A binder at this site must cover a patch of nonpolar side chains while accommodating the glutamates and exposed loop backbone around it. The target is a Bet v I/Major latex protein domain-containing protein from flowering plants, and the binder is a 121-residue nanobody. All structures and binding effects described here come from computation, not measurement.

Target sequence: MNLKHNLSFLLYIQVIFISTFSPKHTLCSNPLYTFFPFIKIKDLTMGKLEVEVETKSSPDKLWGTIKETPTLFPKIFPDRYKSVEVLEGDGASVGSVLLMKYHETTPGVTFSKERIDEADNANKSLAYTVIEGEILALYPTFNAKLQVVPKGDGSLVKWSLEYEKASEEVPEPTFIKEFATQTFTGLDAHIQKA

Starting nanobody: QVQLVETGGGSVQAGDSLTLSCAASERKISFYRMGWYRQVPGKEREPVAALRGAGSSANYADSVEGRFTISRDNAKNTMYLRMSSLKPEDTAVYYCAAAWLFSPTDEYEYWGQGTQVTVSS

This is the structural model for those sequences.
């Protein structure tokens, strides 16, 4: 059972947990809608982060490496990952679930379970959801997408996160931008040594 | 901001057990990395035990591993330190500490006032 979608999934899941459940605006009272008193507070806790990472590797090589994440990520990032395990599905279909186990030195997380929601080899894009893990205590809804596009002789990785905070005082997950940058930069460096 | 209050300290004999509580208010403890530190007068605070995430995964100082157990009860919004086989060298003021779960630093930002543990020979 092979996991083409799971390869792309692991790269972002180390950083982010995502649900494709997109909260619709629900009417509730709140101070931001002076004439719509029934807007729910959850709509006001939604946020979005984006990061773009330039790489020297071609789109095909980078996408191919992303798809080999379960075999490569523990090797490329031995200080981050203990293991990656397929829990559900054939690993190639939407609905497949992975268990990420993080190295003991990784602050804040010990594991995550992540589901593939969309995968598109032609466009080199992936969408995925976190369904279990410590991050859900702060961000009960997280949707990630990535796409690899050409840029010059290399690639641009467009990564985005849509999230819901558990409450207003929860900080924006800005730690994820640097973590994602380090991930794609590390993959690029691995490819360039080969 | 999360407010932390330690209770359960006291005087005991070597070999005894004691359980400390860290009650949190204003915020859910599931939002934080949390741990226990201790300080002997004239020395720096030292780590004792830490929860890695919102669950029960934990790290311990070598001097307490096997004797101390850190845990949390999210429903009671309380963290615990169960200390068994206590030794005179465990005598210290014990502090609970917290930081946002995904803070980019390992520094704890929120501290309790501390509770004294005294272990007699």

Numbering is sequential along each chain, not by an antibody scheme. Mutations are always in the binder, and each design is compared with the working design, the best so far.

## Design 1

What do p.Arg52Ile and p.Gly53Ser do in CDR2?

Prediction: Modelled affinity falls. Binder Arg52 originally hydrogen-bonds to the backbone of target His103, Glu104 and Val109, which an isoleucine side chain cannot do. That loss may matter, but the variant cannot be placed reliably.

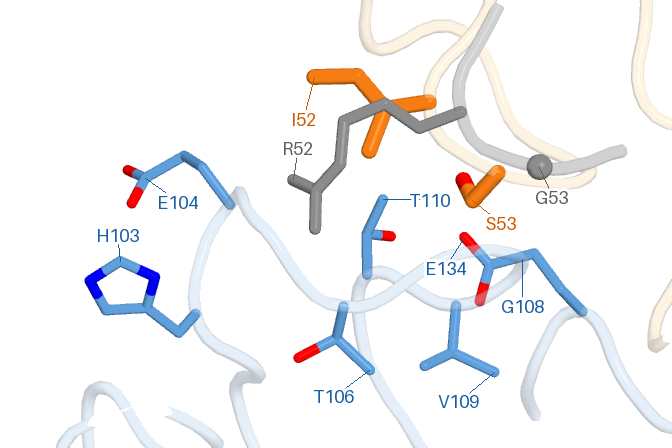
Mutations p.Arg52Ile and p.Gly53Ser are overlaid on the earlier pose, with old side chains gray, new ones orange and target residues, including Glu104 and Gly108, blue. Here and below, any dashes link polar atoms that lie close in one sampled model; the discussion ignores those that don't recur across predictions.

## Design 2

How do p.Ser56Gly in CDR2 and p.Phe102Ile in CDR3 fare?

Prediction: Computed affinity rises, and both mutations carry forward. Binder Ile102 keeps target Leu138, Tyr139 and Phe175, trading Gly108, Val109 and Ile135 for Pro171. A compact, branched side chain may suit this nonpolar patch. Binder position 56 makes no lasting contact, though an indirect contribution remains possible.

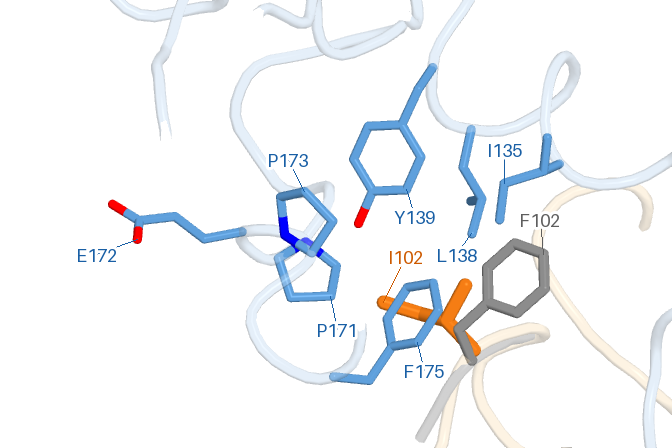
Mutation p.Phe102Ile appears beside target Leu138, Tyr139, Pro171 and Phe175.

## Design 3

What if p.Arg52Ser accompanies the reversal p.Ile102Phe?

Prediction: Expected affinity falls sharply. The nanobody sits differently, its Ser52 loses arginine's hold on the target loop around Glu104, and its Phe102 reaches only target Phe175. Serine is probably too short to replace arginine.

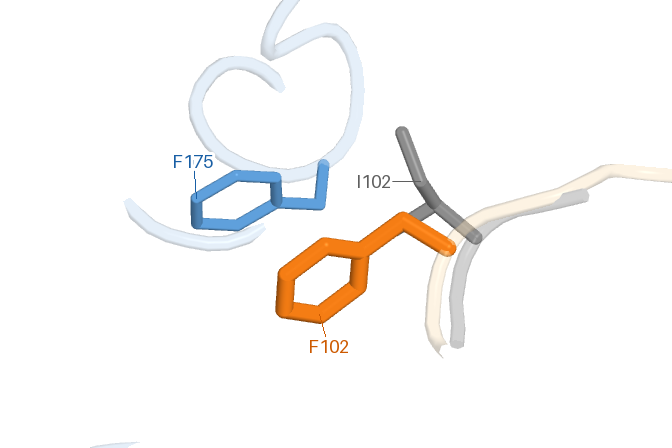
Mutation p.Ile102Phe is shown near target Phe175, with the binders superimposed.

## Design 4

What follows from p.Phe31Tyr in CDR1 and p.Ala54Gly in CDR2?

Prediction: The pair raises predicted affinity and joins the working design. Binder Tyr31 preserves the ring's contacts with target Ala137, Leu138, Ala166 and Val170 and adds a hydrogen bond to Ser167. Binder position 54 loses its backbone bond to target Glu134. Elsewhere, binder Arg27 gains a salt bridge to target Glu169, and binder Gly53 a backbone bond to target Gly108. These gains plausibly outweigh the loss.

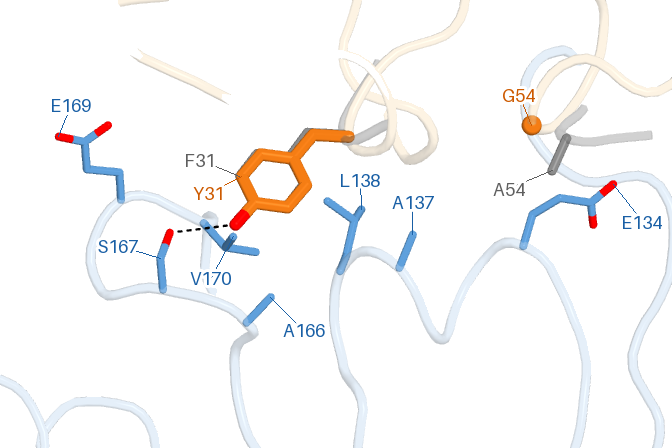
Target Glu134, Leu138 and Ser167 are drawn with p.Phe31Tyr and p.Ala54Gly.

## Design 5

How does the binder respond to p.Ser30Tyr in CDR1 and p.Asp106Arg in CDR3?

Prediction: Modelled affinity is essentially unchanged, so neither is kept. Binder position 30 still only grazes target Ala137. Binder Arg106 hydrogen-bonds to the backbone of target Thr105, perhaps offsetting bonds lost between binder Arg52 and target His103 and Thr106.

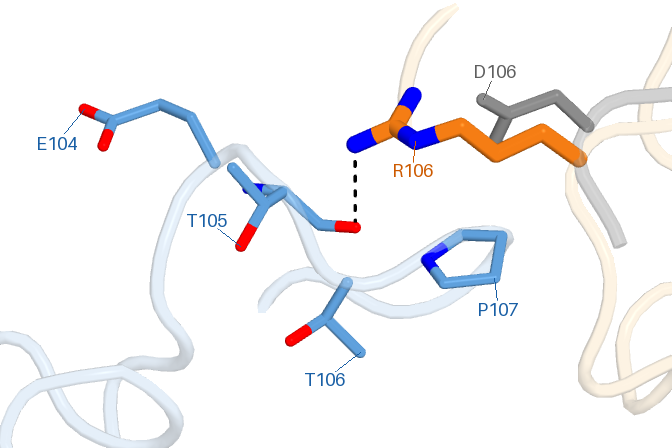
Mutation p.Asp106Arg lies beside target Thr105 and Pro107.

## Design 6

What comes of p.Tyr31Trp with p.Asp106Asn?

Prediction: Computed affinity rises, making this the working design. Binder Trp31 exchanges the hydrogen bond to target Ser167 for one to the backbone of Ala137, while resting against Leu138, Ser167 and Val170. Indole offers a broad face and a hydrogen-bond donor, which may explain the gain. Binder Asn106, like aspartate, only brushes target Pro107, but removing its charge could also contribute.

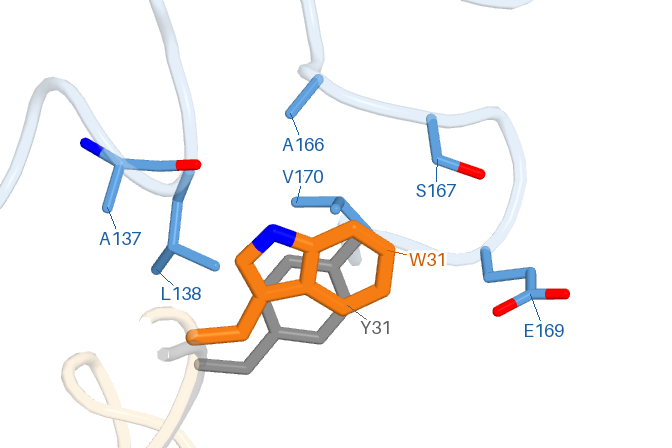
Mutation p.Tyr31Trp is shown with target Ala137, Leu138, Ser167 and Val170.

## Design 7

What happens with p.Gly53Ala and p.Ile102Leu?

Prediction: There is a large fall in expected affinity. The nanobody shifts, and its Ala53 meets target Val109 and Glu134 without glycine's backbone bond to Gly108. Binder Leu102 swaps target Pro171 for Ile135. Crowding by the added methyl group or altered branching could be responsible.

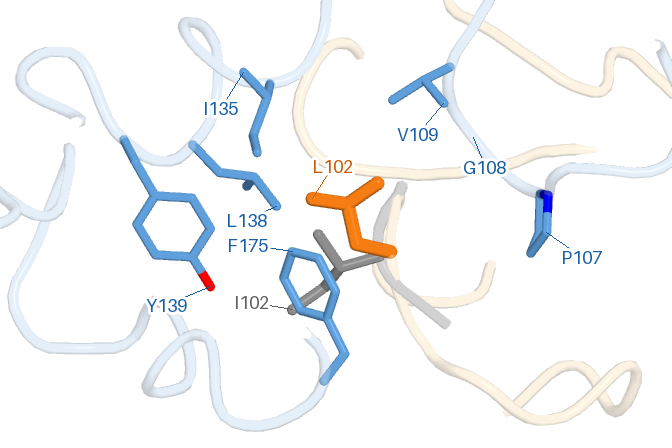
Mutation p.Ile102Leu appears with target Ile135, Leu138, Tyr139 and Phe175.

## Design 8

Where do p.Arg52His and the CDR3 mutation p.Leu101Phe lead?

Prediction: Modelled affinity falls steeply. Binder Arg52 lies against target Glu104 and Thr110, whereas the shorter histidine hardly reaches that loop. Binder Phe101 keeps target Gly108 and Leu138 but exchanges Glu134 for Ile135. Lost reach and added bulk may both count.

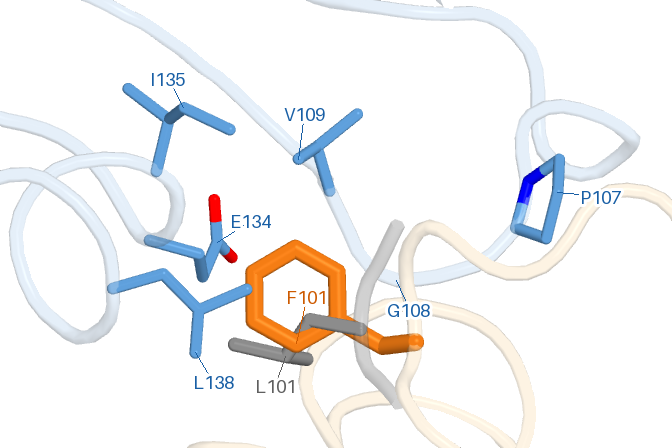
Target Gly108, Glu134, Ile135 and Leu138 are drawn around p.Leu101Phe.

## Design 9

What is the effect of p.Arg27Asn in CDR1 and p.Trp100His in CDR3?

Prediction: Computed affinity falls greatly, and no dependable placement emerges. In the working design, Arg27 pairs with target Glu169, and Trp100 covers target Leu138, Val170 and Pro171. Losing both charge and nonpolar area is a likely cause.

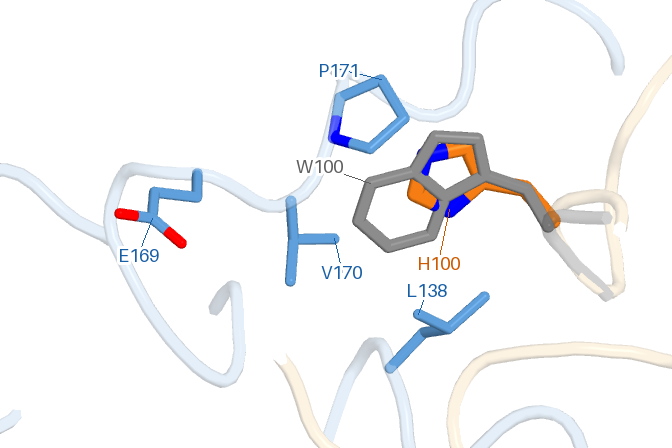
Mutation p.Trp100His is shown with target Leu138, Val170 and Pro171.

## Design 10

How about p.Arg33Asp in CDR1 with p.Asn106Asp?

Prediction: A steep fall in predicted affinity follows, with the binding geometry unresolved. Both binder positions previously lie by target Pro107. New negative charges may be unwelcome near the site's glutamates.

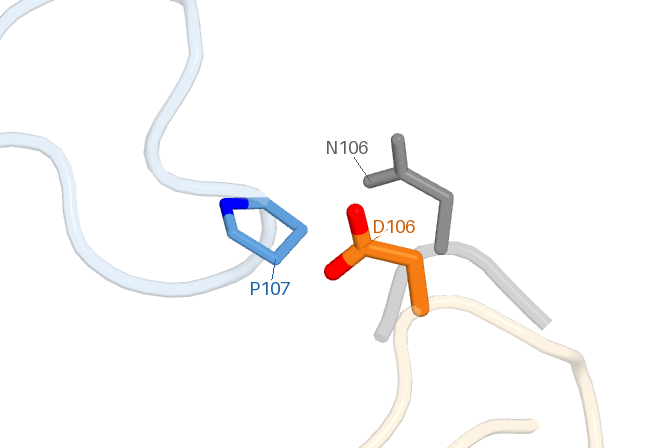
Mutation p.Asn106Asp is overlaid on the earlier pose beside target Pro107.

## Design 11

What do p.Arg33Ser and p.Leu101Met bring?

Prediction: Expected affinity falls. Binder Met101 retains leucine's partners, while binder Ser33 loses target Pro107 and only skims Gly108. That lost packing may be the cost, although binder Arg52 gains hydrogen bonds to the target backbone.

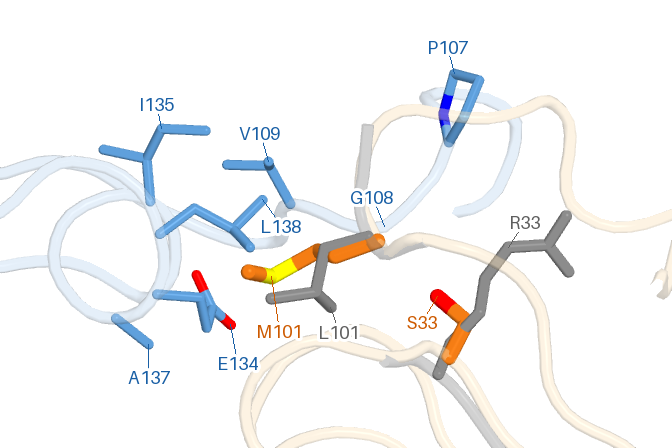
Mutations p.Leu101Met and p.Arg33Ser appear with target Pro107, Gly108 and Leu138.

## Design 12

How does p.Trp31Phe combine with p.Arg52Gln?

Prediction: Together they lower modelled affinity. Binder Phe31 keeps nonpolar contacts but lacks indole's hydrogen bond to target Ala137. Binder Gln52 makes only glancing contacts, and neighbouring Gly53 loses its bond to target Gly108. Either loop could account for the fall.

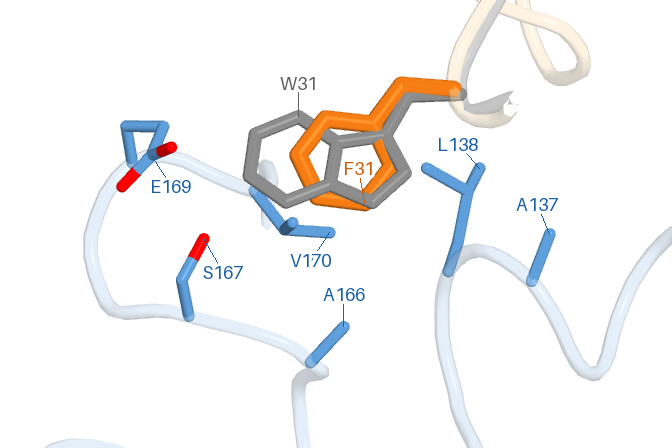
Mutation p.Trp31Phe sits beside target Ala137, Leu138, Ala166 and Val170.

## Design 13

What results from p.Trp31Ile and p.Leu101Val?

Prediction: Computed affinity falls a long way, and the nanobody's position is uncertain. Both original side chains contact target Leu138, so smaller, beta-branched replacements may leave it poorly covered.

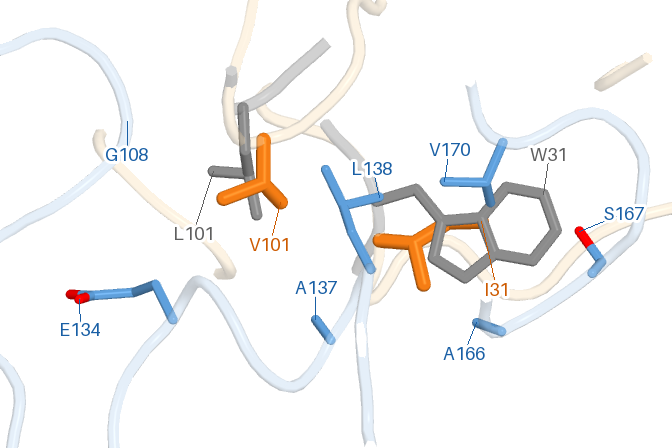
Target Gly108, Ala137 and Leu138 accompany p.Trp31Ile and p.Leu101Val.

## Design 14

What if p.Trp31Leu is paired with p.Gly53Trp?

Prediction: The fall in expected affinity is large, with no trustworthy arrangement to inspect. Leucine's side chain cannot hydrogen-bond to target Ala137, and tryptophan may not fit where binder Gly53 approaches target Gly108.

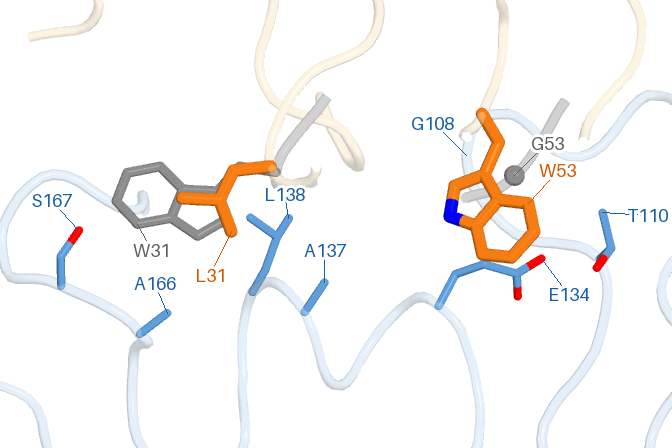
Mutations p.Trp31Leu and p.Gly53Trp are drawn with target Gly108, Glu134 and Ala137.

## Design 15

How do p.Arg33Leu and p.Trp100Val perform?

Prediction: Modelled affinity falls sharply, leaving the docking in doubt. Valine probably cannot span target Leu138, Val170 and Pro171 as tryptophan does, and leucine removes a positive charge beside target Pro107.

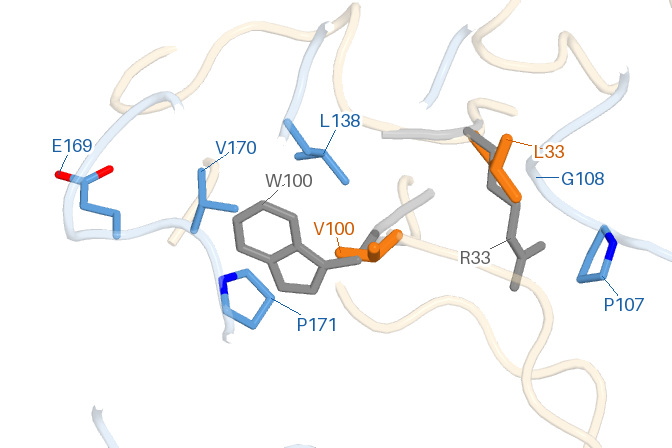
Mutations p.Trp100Val and p.Arg33Leu are overlaid on the earlier pose near target Pro107, Val170 and Pro171.

## Design 16

What changes with p.Arg27Ser and the CDR3 mutation p.Pro104Phe?

Prediction: Computed affinity falls. Binder Phe104 reaches target Phe175, where proline has no stable contact, but binder Ser27 offers target Glu169 a hydrogen bond in place of a salt bridge. The new packing may not repay the lost charge or proline's rigidity.

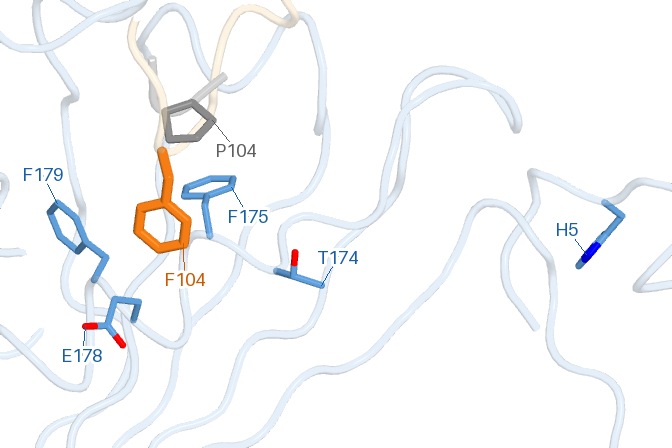
Mutation p.Pro104Phe appears with target Thr174, Phe175 and Phe179.

## Design 17

Where do p.Trp31Met and p.Arg33Phe leave the binder?

Prediction: Its expected affinity falls heavily. The nanobody shifts, and its Met31 keeps only target Leu138, losing the bond to Ala137. Binder Phe33 still meets target Pro107, so the contacts point toward position 31 without isolating it.

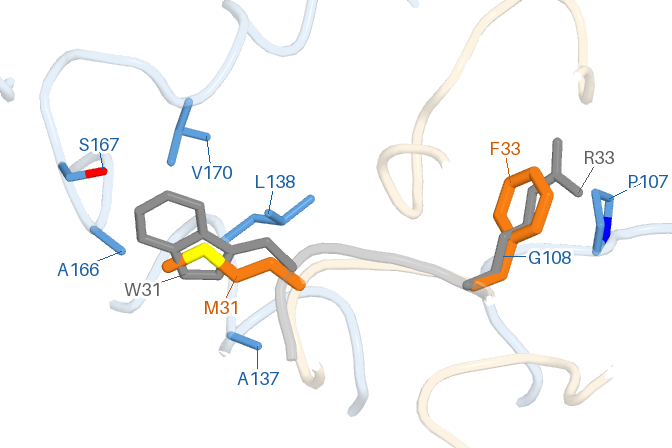
Target Pro107, Ala137 and Leu138 are shown with p.Trp31Met and p.Arg33Phe.

## Design 18

What do p.Arg27Met and p.Asn106Arg do together?

Prediction: The result is a fall in modelled affinity. Binder Met27 loses the salt bridge to target Glu169. Binder Arg106 gains packing and a backbone hydrogen bond at target Thr105, apparently too little to compensate.

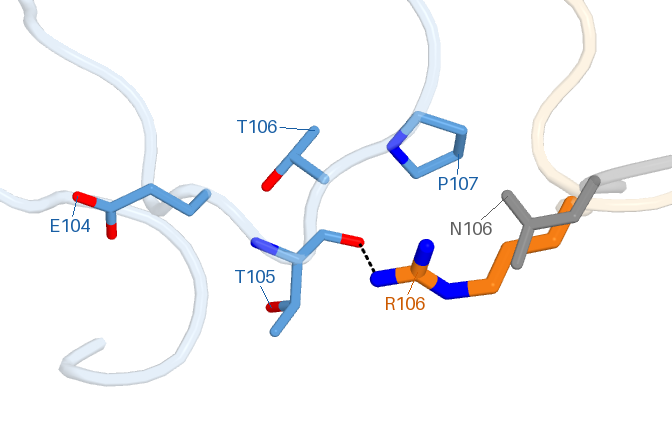
Mutation p.Asn106Arg is drawn near target Glu104, Thr105 and Pro107.

## What the predictions favor

Design 6 is the best overall, with a confidently modelled interface and predicted affinity far above the start. It carries p.Phe31Trp, p.Ala54Gly, p.Ser56Gly, p.Phe102Ile and p.Asp106Asn.

Final nanobody: QVQLVETGGGSVQAGDSLTLSCAASERKISWYRMGWYRQVPGKEREPVAALRGGGGSANYADSVEGRFTISRDNAKNTMYLRMSSLKPEDTAVYYCAAAWLISPTNEYEYWGQGTQVTVSS

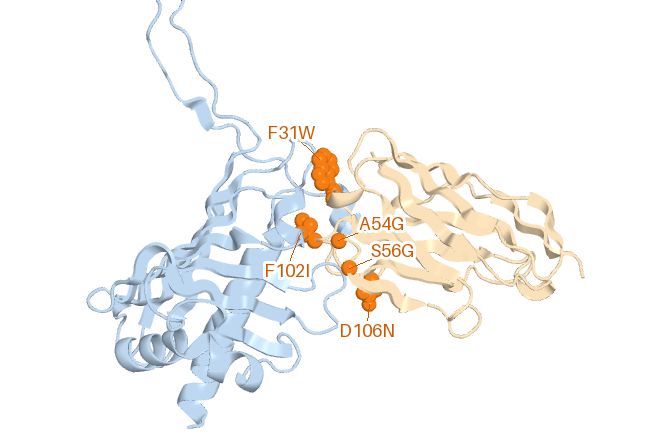
The final complex shows the target in pale blue and the binder in pale orange, with side chains that differ from the start as orange spheres.

Because mutations come in pairs, preferences at single positions are inferences. The predictions favor nonpolar cover around target Leu138: a broad aromatic ring with a hydrogen-bond donor at binder position 31, tryptophan at 100, leucine at 101 and isoleucine at 102. At the rim, they favor binder Arg27 pairing with target Glu169, binder Arg33 against target Pro107, and binder Arg52 reaching target Glu104 and Thr110. Glycine at binder position 53 appears to allow the backbone bond to target Gly108.

The predictions argue against replacing those arginines, shrinking either interface tryptophan or adding bulk at binder position 53. New peripheral contacts from binder positions 104 or 106 appear to be poor substitutes for the salt bridge.